The target is the bacterial putative septation protein SpoVG: MKITEVKIYPVEDGGRLKAYATMVFDDTFIIRDLKVIEGDKGFFISMPSRKRKDGSFRDIVHPLNSDTRSDIEKTIIEEYNRSAEGK

The starting design is a 90-residue minibinder: LRLTVEMSKTDEGVTMRFTLTFDGKTVAAENFNPARGKIPRKKLESHFNYNLNKFLFELDEAGLGGFAKLVTEKAKREFENFMKTVEFAQ

Structure prediction before any mutation:
Amino acid sequence: MKITEVKIYPVEDGGRLKAYATMVFDDTFIIRDLKVIEGDKGFFISMPSRKRKDGSFRDIVHPLNSDTRSDIEKTIIEEYNRSAEGK
Amino acid sequence: LRLTVEMSKTDEGVTMRFTLTFDGKTVAAENFNPARGKIPRKKLESHFNYNLNKFLFELDEAGLGGFAKLVTEKAKREFENFMKTVEFAQ
């Protein structure tokens, strides 16, 4: 897996929700509706999810291993920080 | 107030479900992570940390962020107990 593009869409006055993000995979596949969230121990990246009929939230996209999750988080958080510094 | 934290491992994978009900309002999240056979410990820990953080965000979005410390303490205790029941891969 290779992340080839990340775009950040900042949210003003969103509380812990700091931005939405999109991520392009191998220049051929896009994932939308990732969220940059400020948690107690720093930022984390929430995967796209859907509310099910029973009212619970369930991710519809997720990494299958910890190395991939870490790579996604690192890449998106770096781009978020870069975006904040430039504006 | 009702708070449940439920975790299970089968040969097909891991399910983690969090539910909090307070004053008629319910917030819930449930994810299944496929893992045939034994799961590496690092993968299980990663899954737990992500699902806890996701649930805490959803609580805050619903106005129930004041329960974050209680949820975290219960979730960590339940995860420690759950890990004792799991046979890990190398």

The binder's third strand pairs with the target strand that carries Ser56, Phe57 and Asp59. Its first helix lies across a mixed surface of target side chains, including nonpolar Leu17, Ile37, Phe44 and Met47 and charged Arg16 and Arg69. All structures and outcomes here are computed predictions, not laboratory measurements.

Round 1 puts leucine in place of Ala29, a third-strand residue that only grazes target Ser56 and Phe57. The change is predicted to strengthen binding and is kept. Leu29 rests against target Phe57, probably covering aromatic surface that a methyl group can hardly reach.

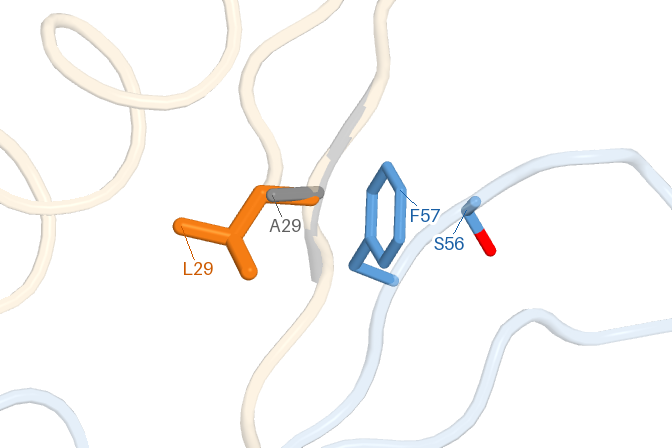
Leucine (orange) in place of binder Ala29 (gray), with target Ser56 and Phe57 in blue. In every panel, a dashed line is a polar contact in that particular model; only those that persist from model to model count as bonds in the text.

Round 2 tries arginine in place of Asn31, which lies against target Asp59 and hydrogen-bonds to its backbone. Computed binding goes down sharply. The variant has no reliably modelled pose, so the cause is uncertain, but the long arginine may be unable to reproduce that close backbone contact.

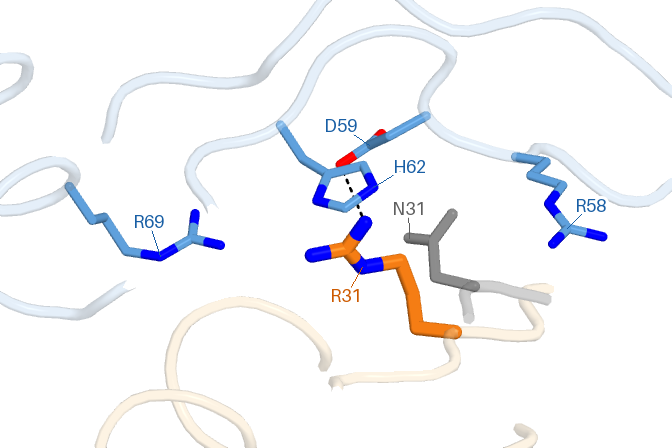
Arginine in place of binder Asn31, with target Arg58, Asp59, His62 and Arg69.

Round 3 places leucine in place of Ala28, which touches target Ser56 and shares a backbone hydrogen bond with target Phe57. The result is a poorer predicted binder than the best design so far. Both contacts persist, and binder Pro34 adds one with target His62, so the contacts do not explain the decline.

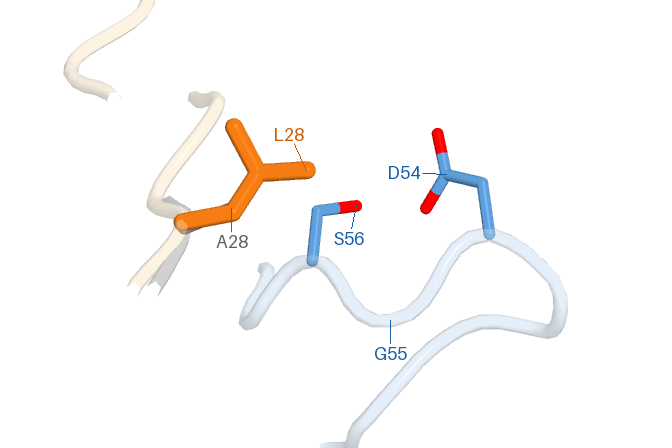
Leucine in place of binder Ala28, with target Asp54, Gly55 and Ser56.

Round 4 has glutamine in place of Asn53, a first-helix residue that leans on target Phe44. Predicted binding is about the same, and asparagine stays. Glutamine meets the same ring, suggesting that either amide serves here.

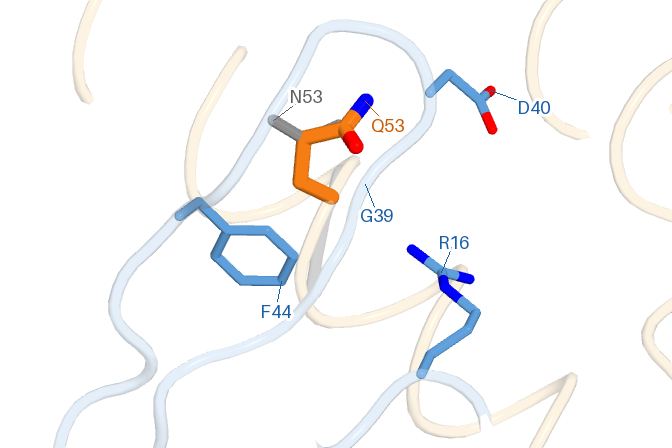
Glutamine in place of binder Asn53, with target Arg16, Gly39, Asp40 and Phe44.

Round 5 puts arginine in place of Ala28, the residue beside target Ser56 whose backbone pairs with target Phe57. This is predicted to destabilize the complex. Arg28 keeps those contacts and hydrogen-bonds to the backbone of target Asp54, while binder Arg17 loses its salt bridge to that aspartate. Since leucine also fares worse, the position may simply prefer a small side chain.

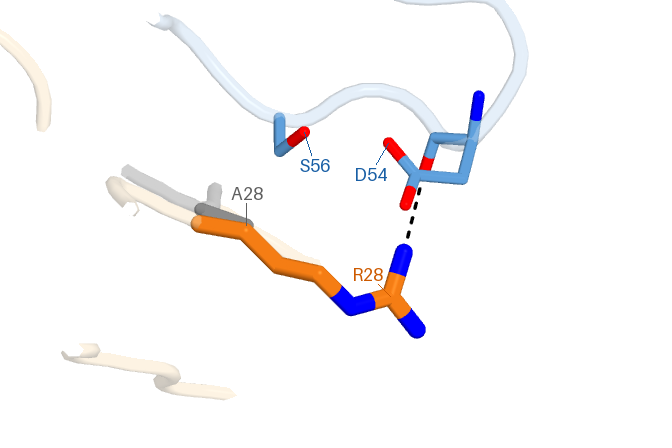
Arginine in place of binder Ala28, with target Asp54 and Ser56.

Round 6 tries serine in place of Tyr50. From the first helix, the tyrosine contacts target Met47, Asp59 and Arg69, with hydrogen bonds to Asp59 and the Met47 backbone. The variant is predicted to bind far worse. No dependable pose emerges, though serine is presumably too short to span these partners.

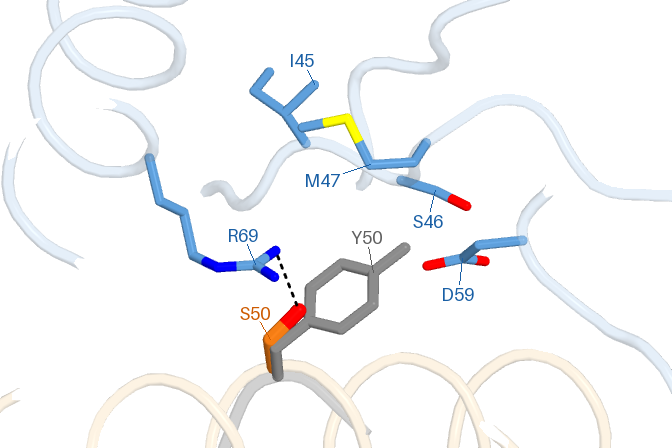
Serine in place of binder Tyr50, with target Met47, Asp59, Arg69 and their neighbors.

Round 7 brings aspartate in place of Lys43, which reaches from the first helix to hydrogen-bond with the backbone of target Leu64. Computed binding goes up, and the change is carried forward with Leu29. Asp43 sits against target Asn65 and hydrogen-bonds to both the backbone and side chain of target Ser66, while binder Ser46 gains a hydrogen bond to target Arg69. Ser66 begins a target helix, where an exposed backbone amide is likely to welcome a carboxylate.

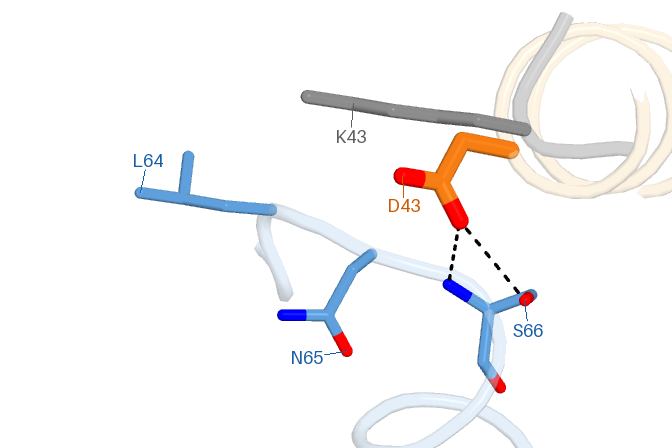
Aspartate in place of binder Lys43, with target Leu64, Asn65 and Ser66.

Round 8 tests asparagine in place of Tyr50, which now touches target Phe44 and Ser46 as well as Met47, Asp59 and Arg69. The change is predicted to weaken binding greatly. Asn50 hydrogen-bonds to target Asp59 and Arg69 but gives up the Met47 backbone bond and most of the packing. Polar contacts alone apparently cannot replace the ring.

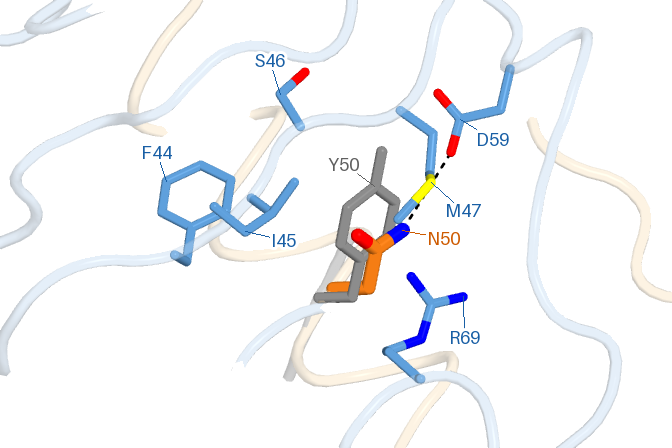
Asparagine in place of binder Tyr50, with target residues including Phe44, Met47, Asp59 and Arg69.

Round 9 puts tyrosine in place of Asp60, which lies against target Arg16 and forms a salt bridge with it. Computed binding holds roughly level, so aspartate remains. Tyr60 still rests on target Arg16 and hydrogen-bonds to it and to target Asp40, which plausibly offsets the lost charge pair.

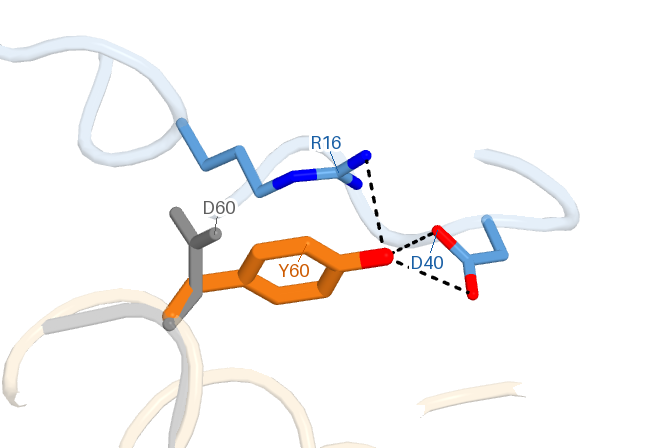
Tyrosine in place of binder Asp60, with target Arg16 and Asp40.

Round 10 tries isoleucine in place of Asn53, the neighbor of target Phe44. This design is predicted to bind worse. Ile53 and binder Lys54 both touch that ring, but binder Phe57 loses its packing against target Arg16 and Leu17, as does binder Asp60 against Arg16. The branched side chain may shift the helix in a way that glutamine does not.

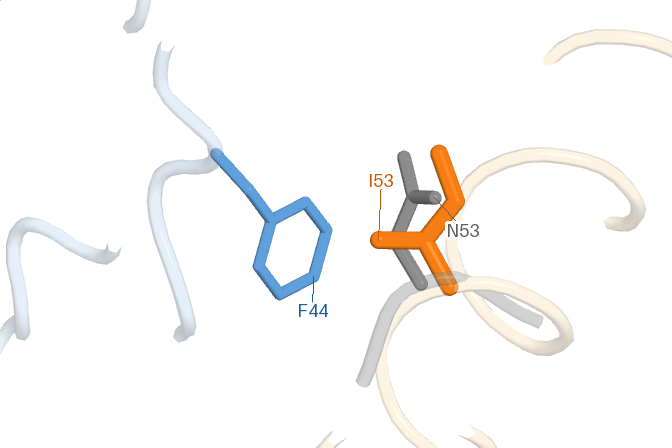
Isoleucine in place of binder Asn53, with target Phe44.

Round 11 has aspartate in place of binder Ser46, which contacts target Ser66 and hydrogen-bonds to target Arg69. Predicted binding barely moves, and serine is retained. Asp46 touches both partners and forms a salt bridge with the arginine, a gain perhaps cancelled by the cost of stripping water from a charged group.

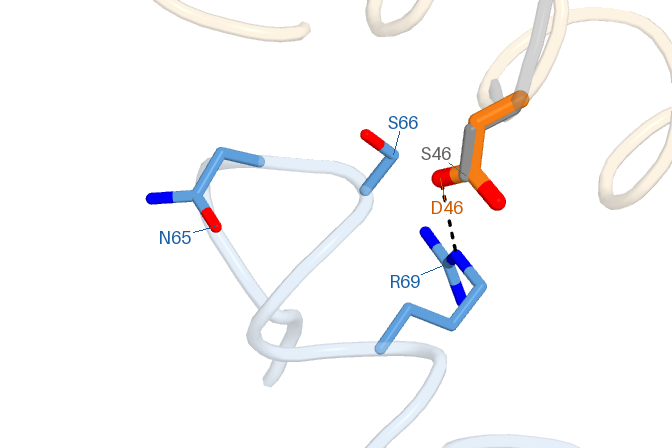
Aspartate in place of binder Ser46, with target Asn65, Ser66 and Arg69.

Round 12 puts histidine in place of Glu30, whose backbone pairs with that of target Phe57. The complex is predicted to be about as stable as before, and the change is not kept. His30 preserves the pairing and touches target Ser56, while binder Arg17 loses its salt bridge to target Asp54. The backbone probably matters more here than the side chain.

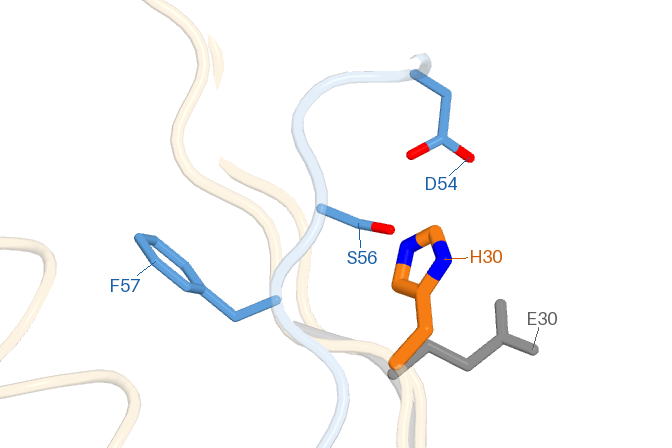
Histidine in place of binder Glu30, with target Asp54, Ser56 and Phe57.

Round 13 tests phenylalanine in place of Lys54. The lysine forms a salt bridge with target Asp59 and hydrogen-bonds to target Ser46, Ser49 and the Met47 backbone. The variant is a much poorer predicted binder. Phe54 meets target Ser49 and Phe57 but makes none of those polar bonds, likely leaving their oxygen atoms poorly satisfied. Binder Tyr50 also parts from target Phe44, and binder Arg17 loses its bridge to target Asp54.

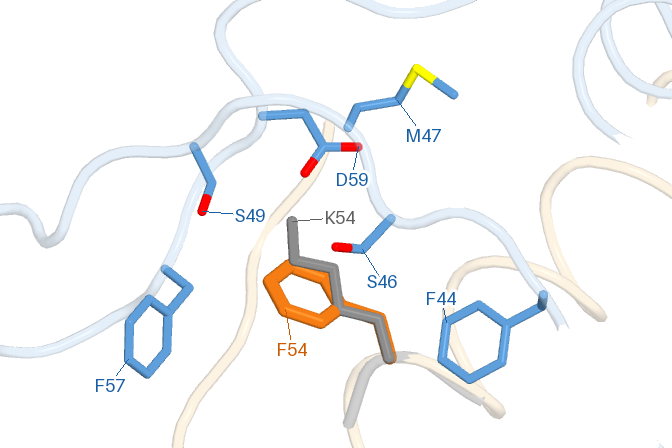
Phenylalanine in place of binder Lys54, with target Phe44, Ser46, Met47, Ser49, Phe57 and Asp59.

Round 14 tries leucine in place of Asn33, a third-strand residue that just brushes target His62 and Pro63. The change is predicted to stabilize the complex and joins Leu29 and Asp43 in the best design so far. Leu33 settles against target Leu64, which binder Pro34 also touches, probably extending a small hydrophobic patch.

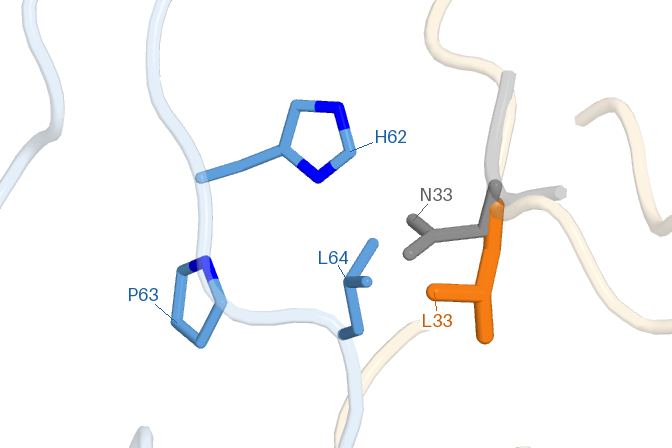
Leucine in place of binder Asn33, with target His62, Pro63 and Leu64.

Round 15 puts glutamate in place of Tyr50, which sits among target Phe44, Met47, Asp59 and Arg69. Computed binding goes down steeply. Glu50 forms a salt bridge with target Arg69 but loses the other partners and comes near the like charge of target Glu73. Binder Leu29 also leaves target Phe57. These costs seem to outweigh a salt bridge gained between binder Glu30 and target Arg58 and a backbone hydrogen bond between binder Phe32 and target His62.

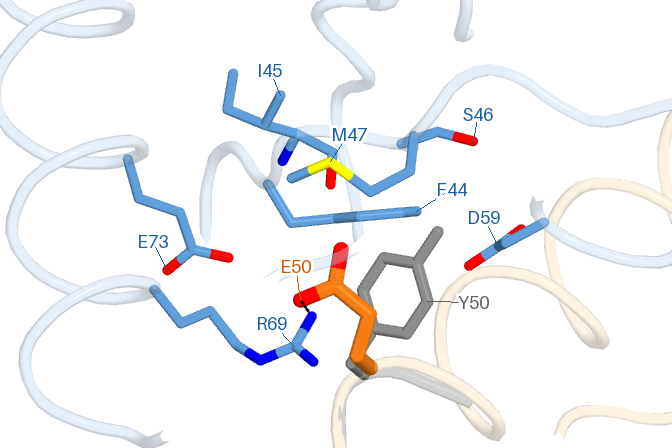
Glutamate in place of binder Tyr50, with target residues including Phe44, Met47, Asp59, Arg69 and Glu73.

Round 16 has asparagine in place of Arg17, a second-strand residue that forms a salt bridge with target Asp54 while lying near positively charged target Arg52. The change is predicted to weaken binding. Asn17 makes no lasting contact with the target. The lost bridge may contribute, though it also disappears in round 12 without a net penalty.

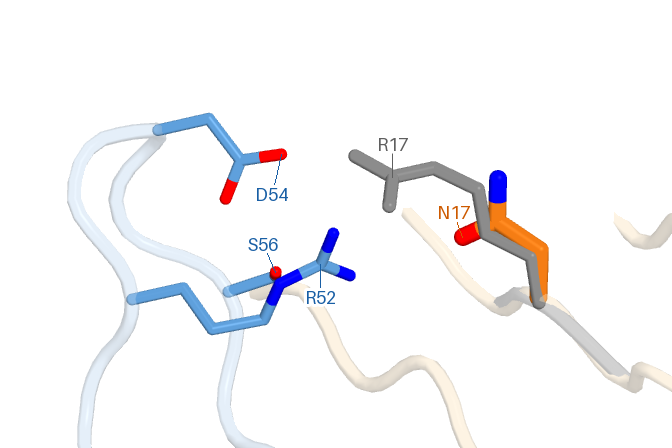
Asparagine in place of binder Arg17, with target Arg52, Asp54 and Ser56.

The best design overall carries leucine in place of Ala29, leucine in place of Asn33 and aspartate in place of Lys43. It is predicted to bind far better than the starting design, and its interface is modelled with confidence.

Its sequence is: LRLTVEMSKTDEGVTMRFTLTFDGKTVALENFLPARGKIPRKDLESHFNYNLNKFLFELDEAGLGGFAKLVTEKAKREFENFMKTVEFAQ

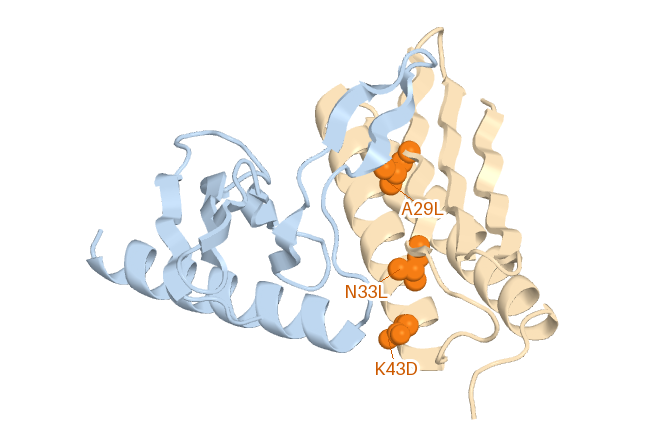
The whole final complex, with the target in pale blue, the binder in pale orange and the side chains that differ from the start as orange spheres.

Against SpoVG, the predictions favor a binder that combines a paired strand with a helix anchored by Tyr50 and Lys54. The tyrosine supplies both a broad ring and hydrogen bonds around target Met47 and Asp59, and the lysine brings a positive charge to the adjoining cluster of oxygen atoms. Aspartate at binder position 43 suits the start of the target helix at Ser66, and an amide serves at binder position 53. Along the binder's strands, the preferred residues are small alanine at 28, asparagine at 31 for the target Asp59 backbone, leucines at 29 and 33 for target Phe57 and Leu64, and arginine at 17 near target Asp54.

Binder positions 30, 46 and 60 each tolerate the one alternative tried, without predicted gain. The predictions disfavor smaller polar or acidic residues at 50, a nonpolar ring at 54 and arginine at 31 most strongly, and also count against bulk at 28, isoleucine at 53 and a short amide at 17.